# Side-chain swaps in a minibinder against a cyanobacterial Hfq-related protein

A phenylalanine stands out from a strand of the target, an Hfq-related domain-containing protein from Cyanobacteriota. A 70-residue minibinder meets this ring and its surroundings with a helix and a strand. All structures and outcomes here come from computation, and none has been measured in an experiment.

Target sequence: MGSSWEWRPGDLDTSQPGVRQIQAWIREQLPLSVQLLNGSSVTGRPLWVDACFLALESEPGTPSLLINRDAIAMLRPLA

Starting binder: SEEEEIRRNARLAARAIRRLRREGEPGAIILFPNSTVILDANGEISVPSPDEERADRILALVEEFLAEEQ

This is the structural model for those sequences.
Amino acid sequence: MGSSWEWRPGDLDTSQPGVRQIQAWIREQLPLSVQLLNGSSVTGRPLWVDACFLALESEPGTPSLLINRDAIAMLRPLA
Amino acid sequence: SEEEEIRRNARLAARAIRRLRREGEPGAIILFPNSTVILDANGEISVPSPDEERADRILALVEEFLAEEQ
């Protein structure tokens, strides 16, 4: 059956284990390493997550990073 | 298709920018698999890319979606 389920931006499914893990890292302000599909990596403290984006606080004096979750190849805590 | 991806990501970027502006954030770098959209501290939007035509298309779409008040 090739039915598609409707997805709405902003509807974060908190029942998913991966989402809960990210939310825990946000609460702990645990710095993350984000490996992107283009081969590069970024690091920062997670600020928030929604259905579409993971927001990171990068270095002081630099803009926040809003990473489309489809761009993430791997996500792990730095420490 | 590439056009569908560009339109979807431009819509998502526009929504992210509305959120940033509503929250008073001074700017952000918005990363997608194959593109980047920047909201600078002056509130100006840019799309850095070596593919100027693709970048202009993305920027035009982001601005179009921002103009669509919902």
């Amino acid at each position: 059956m090739g039915s598609s389920w409707e997805w709405r931006p902003g509807d974060l499914d908190t029942s998913q284990p991966g989402v809960r893990q990210i939310q825990a890292w946000i609460r702990e302000q645990l710095p993350l390493s984000v490996q992107l599909l283009n081969g590069s990596s970024v690091t920062g403290r997670p600020l928030w997550v929604d259905a579409c984006f993971l927001a990171l606080e990068s270095e002081p004096g630099t803009p926040s990073l809003l990473i489309n979750r489809d761009a993430i190849a791997m996500l792990r805590p730095l420490a | 298709s590439e056009e569908e991806e560009i339109r979807r990501n431009a819509r998502l970027a526009a929504r992210a920018i509305r959120r940033l502006r509503r929250e008073g954030e001074p700017g952000a770098i918005i990363l997608f698999p194959n593109s980047t959209v920047i909201l600078d501290a002056n509130g100006e939007i840019s799309v850095p890319s070596p593919d100027e035509e693709r970048a202009d298309r993305i920027l035009a779409l982001v601005e179009e979606f921002l103009a669509e008040e919902q």

The binder's first helix sets L12 and A16 against that phenylalanine, target F53, while its R8 and R19 form salt bridges with target D70 and D50. In the binder's first strand, I29 and L31 make backbone hydrogen bonds to target S64, L66 and N68, and I30 and F32 face F53. Each variant is built on the template, the best design so far.

## A16K

A16K brings a large predicted loss. The small helix alanine rests against target F53. Lysine keeps that contact, reaches L66 and forms a salt bridge with D50, but binder R19 loses its hold on target D50 and W48. The new ion pair thus only replaces an old one, and the long side chain probably crowds the helix against the target.

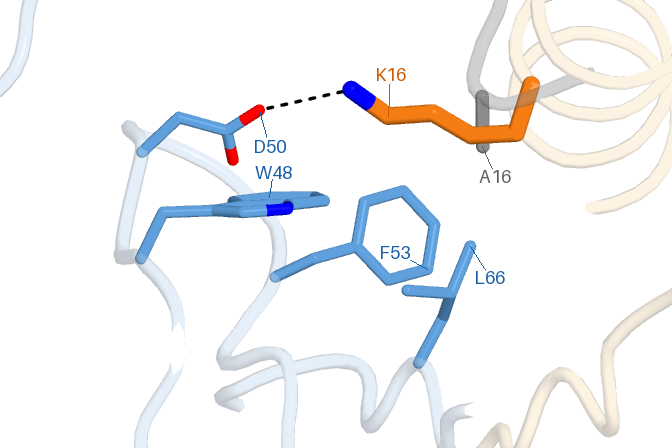
A16K, with the old side chain in gray, the new one in orange, and target W48, D50, F53 and L66 in blue. These views use one predicted model apiece and draw its polar contacts as dashes; the text follows the consensus of the predictions, so the two can differ.

## L12Q

With L12Q, predicted affinity is about the same, and the template keeps leucine. Glutamine lies against target C52 and F53 as leucine does and adds a hydrogen bond to N68. That bond may just repay the cost of partly burying a polar amide.

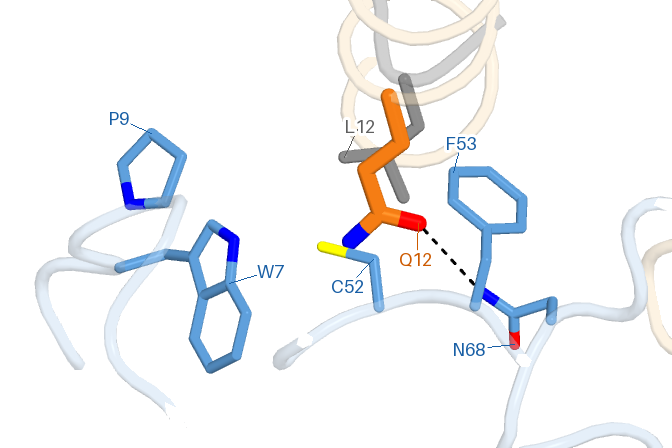
L12Q beside target C52, F53 and N68.

## F32Y

Predicted affinity is far lower for F32Y. The strand's phenylalanine sits against target F53 and N68, whereas the tyrosine variant cannot be placed reliably on the target. Tyrosine adds only a hydroxyl, which suggests that the tip of the ring has little room or no partner for a polar group.

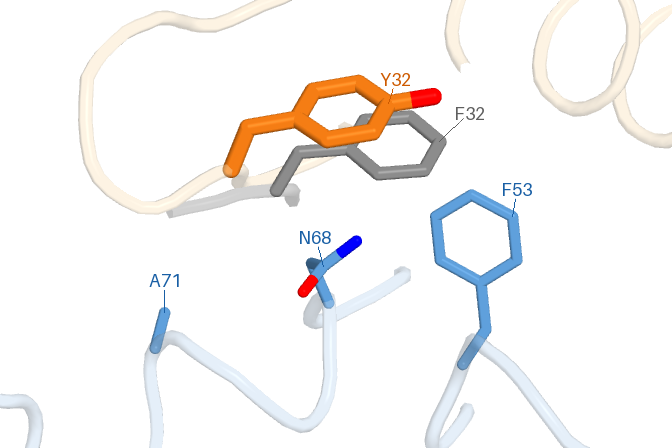
F32Y with target F53, N68 and A71.

## R19K and L31K

Together, R19K and L31K leave predicted affinity essentially unchanged, and neither is kept. In the helix, K19 gives up the salt bridge to target D50 and only grazes W48. In the strand, K31 shifts its side chain from target I67 to L65 while holding the backbone bonds to L66 and N68. The salt bridge appears dispensable, unless the swaps offset each other.

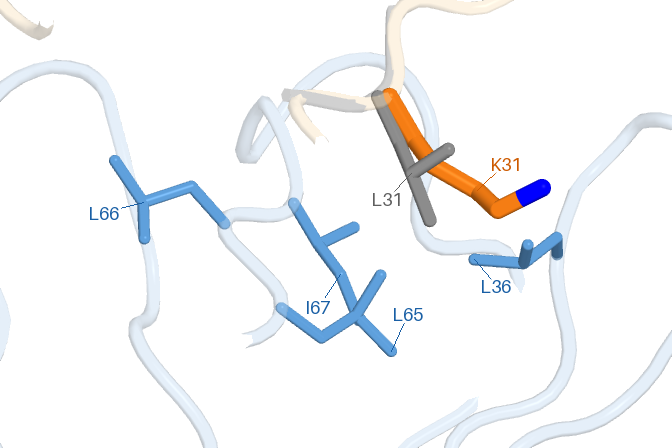
L31K among target L36, L65, L66 and I67.

## L12V and L31R

Pairing L12V with L31R produces a large predicted loss. Valine still meets target C52 and F53. Arginine retains the backbone bonds but leaves target I67 without picking up L65, as lysine does. Binder R8 also loses its salt bridge to target D70. Poorer cover of the target's nonpolar strand is a plausible cause, though neither swap is tested alone.

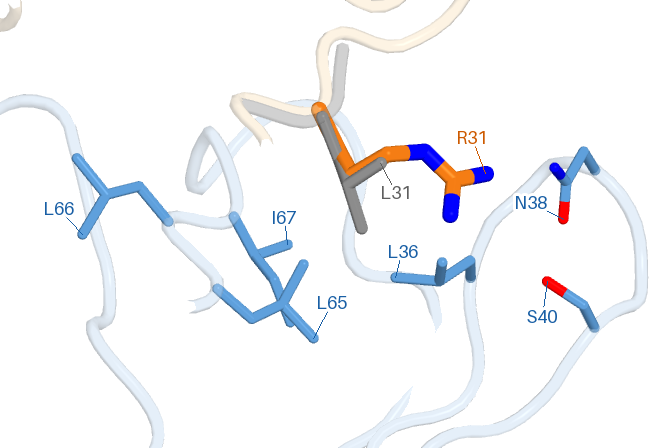
L31R near target L36, N38, L65 and I67.

## R15E and P33A

R15E with P33A makes no appreciable predicted difference, so the template stands. Helix residue 15 trades its contact with target P9 for a faint one with W5. In the loop after the strand, alanine stays on target A71, leaves D70 and makes a backbone hydrogen bond to N38. The swaps could each be neutral, or they could cancel.

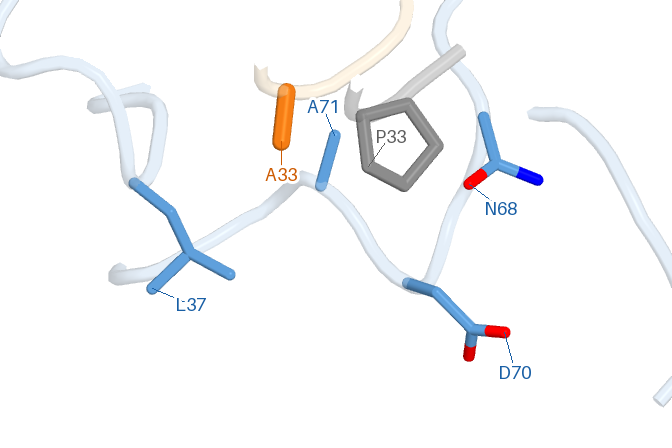
P33A with target L37, N68, D70 and A71.

## L12K and I29Y

The variant carrying L12K and I29Y has lower predicted affinity. K12 remains against target C52 and F53 and pairs with D70, which binder R8 releases. Y29 reproduces isoleucine's contacts with target P63 and L65, along with its backbone bonds. As with A16K, a lysine takes over an acid that already has a partner, probably adding little, but either swap could cause the loss.

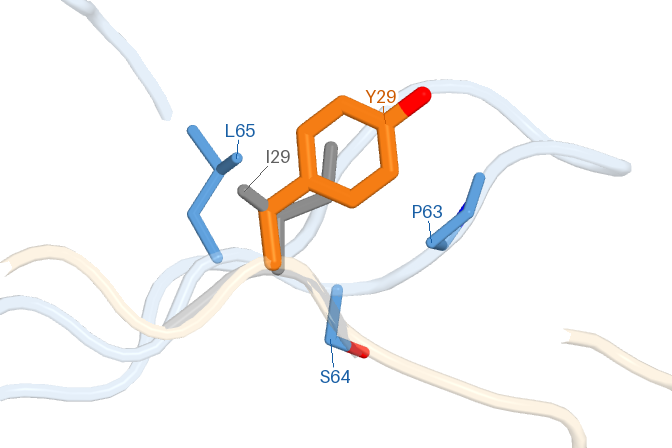
I29Y alongside target P63, S64 and L65.

## L12I and L20M

A predicted loss follows from the helix swaps L12I and L20M. Residue 12 still touches target C52 and F53, and residue 20 still touches L66. Binder G27 even gains a backbone bond to target S64, and binder A28 a contact with L66. The contacts do not explain this result.

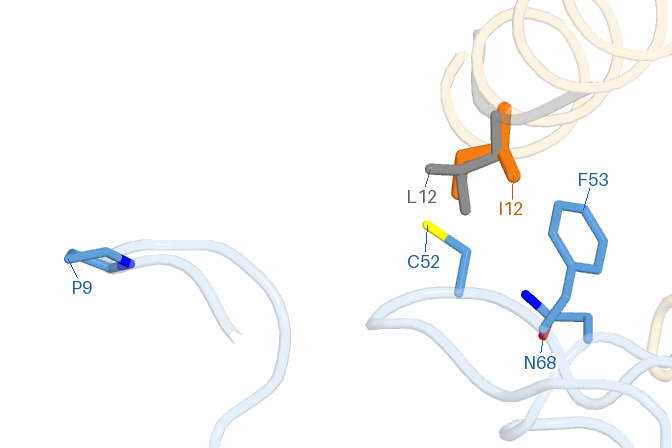
L12I with target P9, C52, F53 and N68.

## E25I and G27N

E25I and G27N give a predicted gain and become part of the template. At the start of the binder strand, glycine only skims target P63 and S64. Asparagine rests on P63 and bonds backbone to backbone with S64, which binder A28 now touches too. Loop residue 25 goes from no lasting contact to brushing S64. A residue less flexible than glycine may help extend the strand pairing, although the two effects are not separated.

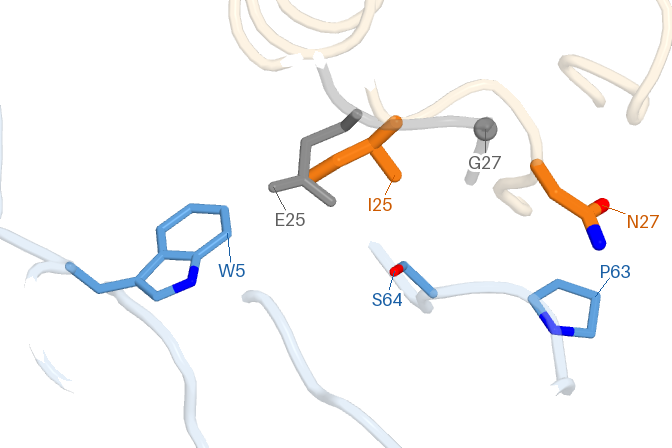
G27N and E25I near target W5, P63 and S64.

## I29L and I30M

Against the new template, I29L with I30M lowers predicted affinity. L29 preserves the contacts with target P63 through L66, but M30 keeps only L66 and loses F53. Both swaps also remove β-branched side chains, which generally favor strands. Either the missing F53 contact or a less settled strand could be responsible.

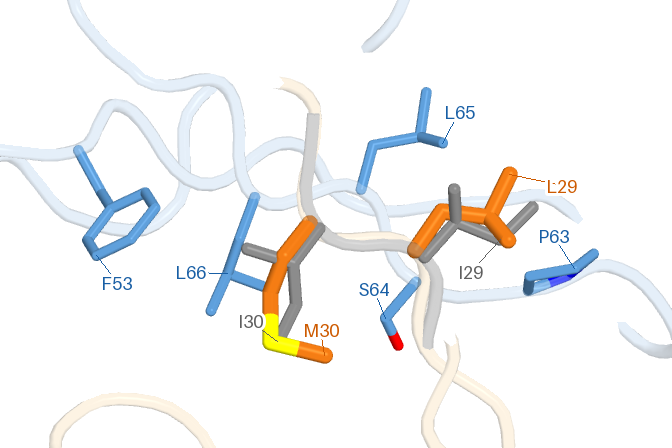
I29L and I30M with target F53 and P63 through L66.

## F32V

F32V registers a predicted loss. Valine touches target N68 but no longer reaches F53. Its binder neighbors also lose contacts: L12 with target F53, I30 with L66, and P33 with D70. Despite new contacts at target C52 and N68, the surrounding packing seems to depend on the full ring.

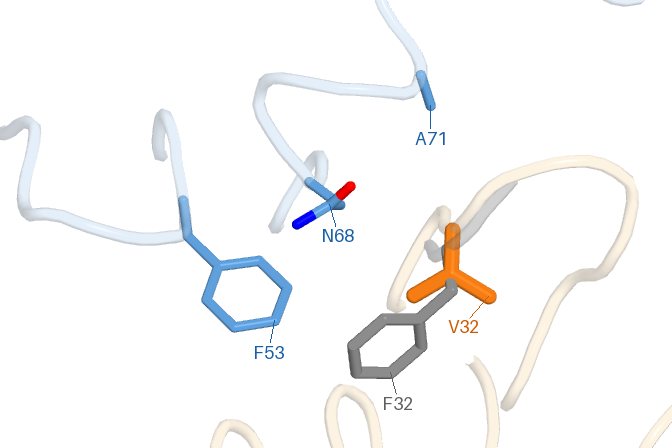
F32V beside target F53, N68 and A71.

## A16Y and N27F

Predicted affinity falls when A16Y is combined with N27F. Where alanine touches only target F53, tyrosine spreads over W48, D50, F53 and L66 and hydrogen-bonds to D50. Meanwhile, binder R19 loses target W48 and binder L20 loses L66. F27 keeps asparagine's contacts. Bulk at position 16 may again displace its neighbors, though N27F could share in the loss.

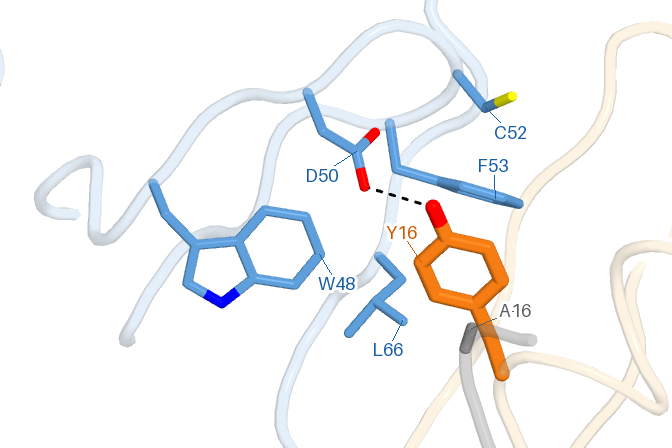
A16Y among target W48, D50, F53 and L66.

## P33A

On its own, P33A raises predicted affinity, and the template takes it up. Alanine keeps the contact with target A71 and drops the one with D70, which hardly explains a gain. Removing the proline ring may let the loop settle more comfortably. The earlier neutral result involves both R15E and an older template, and either might mask the benefit.

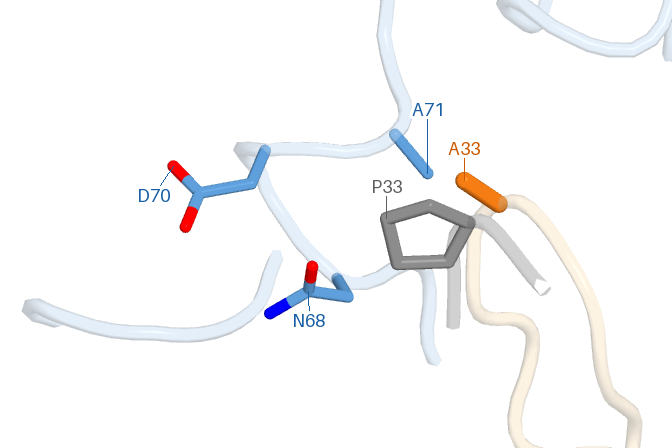
P33A next to target N68, D70 and A71.

## A28V and I29K

The strand swaps A28V and I29K yield a predicted gain, and both are carried forward. Valine adds target L66 to alanine's contact with S64. Lysine keeps the backbone bonds and lies along target P63 and L65, presumably using its nonpolar stem. Binder R19 lets go of target W48 and D50, and binder L20 of L66. A closer fit along the strand may outweigh these helix contacts, but the credit belongs to the pair.

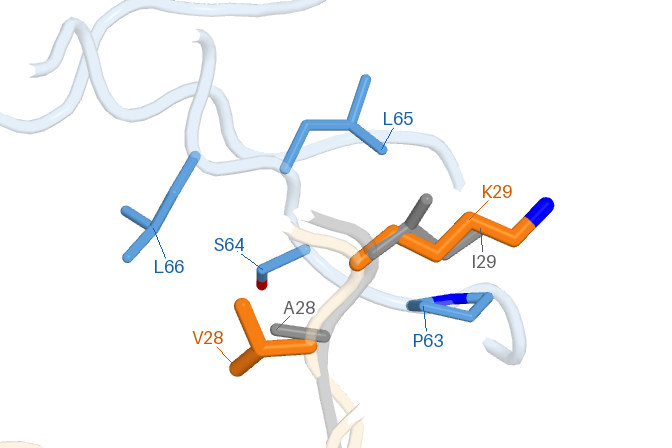
I29K and A28V along target P63, S64, L65 and L66.

## K29N and L31P

K29N plus L31P causes a large predicted loss. In the template, these residues supply the backbone bonds to target S64, L66 and N68; the variant has no dependable bound structure. Proline lacks an amide hydrogen and distorts strands, making L31P the likelier cause, though K29N may contribute.

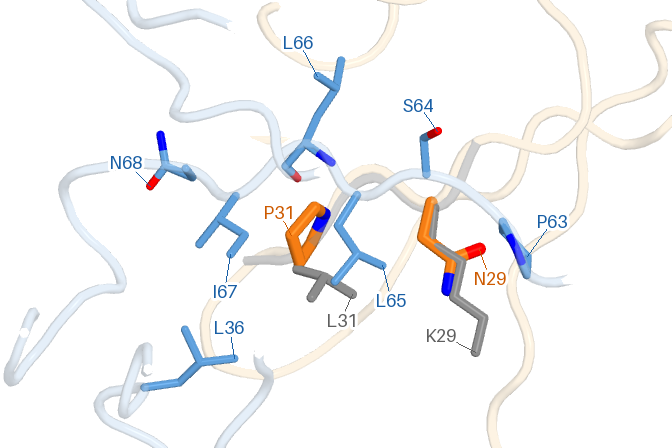
L31P and K29N laid onto the template's pose, with target L36 and P63 through N68.

## F32R

Predicted affinity drops steeply with F32R. Arginine touches target N68 and hydrogen-bonds to it, but the F53 contact disappears, and binder A33 comes away from target A71. A polar bond appears to be a poor substitute for an aromatic ring in this nonpolar cluster.

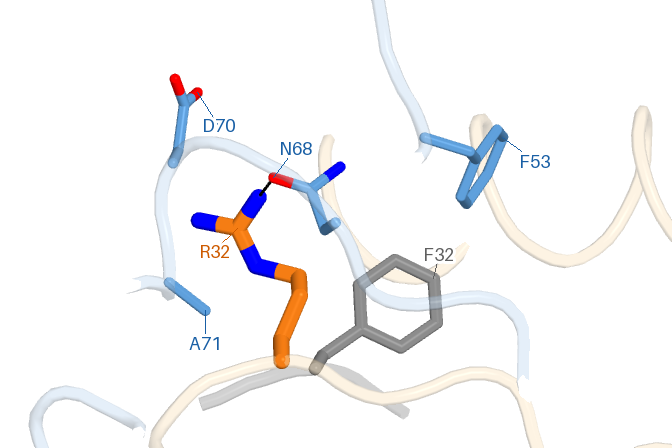
F32R with target F53, N68, D70 and A71.

## F32P

For F32P, the predicted loss is large. The ring that meets target F53 and N68 is gone, and no trustworthy placement of the binder emerges. Proline probably also bends the strand right beside the backbone bonds of binder L31.

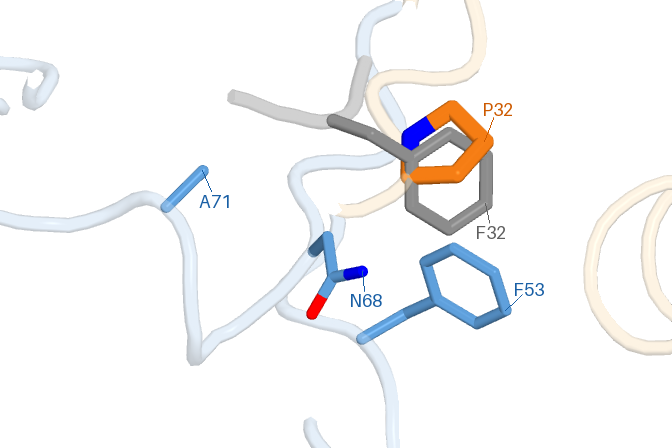
F32P near target F53, N68 and A71.

## N27G and A33P

Restoring two starting residues, through N27G and A33P, lowers predicted affinity. Glycine keeps the backbone bond to target S64 but loses P63. Proline regains target D70 and forfeits the backbone hydrogen bond that A33 makes to N38 in this template. The result agrees with the earlier predicted gains without showing which position matters more.

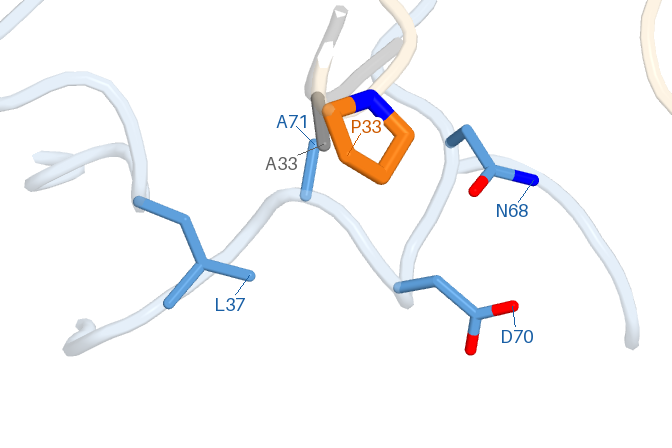
A33P beside target L37, N68, D70 and A71.

## R15M

R15M leaves predicted affinity about level and is not adopted. In this template, the helix arginine has no persistent target contact, and methionine merely brushes target W7. The position seems too peripheral to matter much.

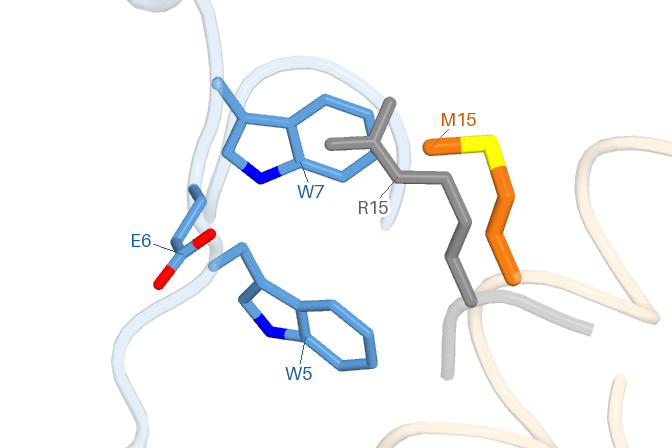
R15M with target W5, E6 and W7.

## E25I, G27N, A28V, I29K and P33A combined

The best design overall is the template that holds these five swaps. Its predicted affinity is far higher than the starting binder's, and its interface is modelled with confidence.

Final binder: SEEEEIRRNARLAARAIRRLRREGIPNVKILFANSTVILDANGEISVPSPDEERADRILALVEEFLAEEQ

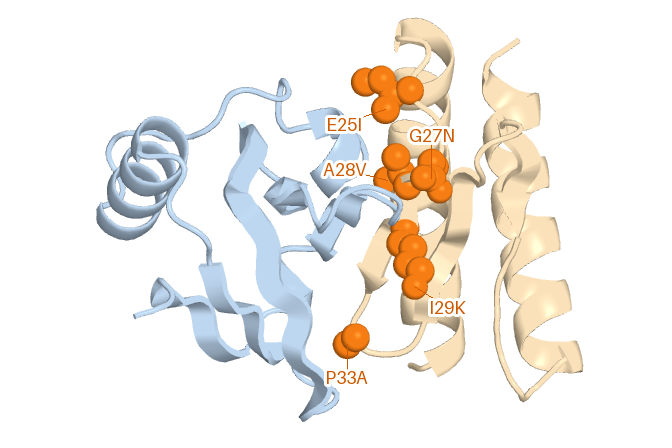
The final complex, with the target in pale blue, the binder in pale orange and the side chains that differ from the start as orange spheres.

## What this target wants from a binder

The predictions favor a binder strand that pairs with target S64, L66 and N68 through the backbone of positions 27, 29 and 31. Its side chains can be polar if they still cover the target: asparagine at 27 lies on P63, and lysine at 29 on P63 and L65. Valine at 28 and leucine at 31 cover L66 and I67, and alanine is preferred to proline at 33.

Around target F53, the predictions favor a closely fitted nonpolar cluster. Binder F32 outperforms every replacement tried, and is joined by isoleucine at 30, a small alanine at 16 and leucine at 12, where glutamine is also tolerated. The predictions argue against proline within the strand, long or bulky side chains at 16, and giving up contact with F53 for a polar bond. Salt bridges from the helix appear optional, since the best design does without them.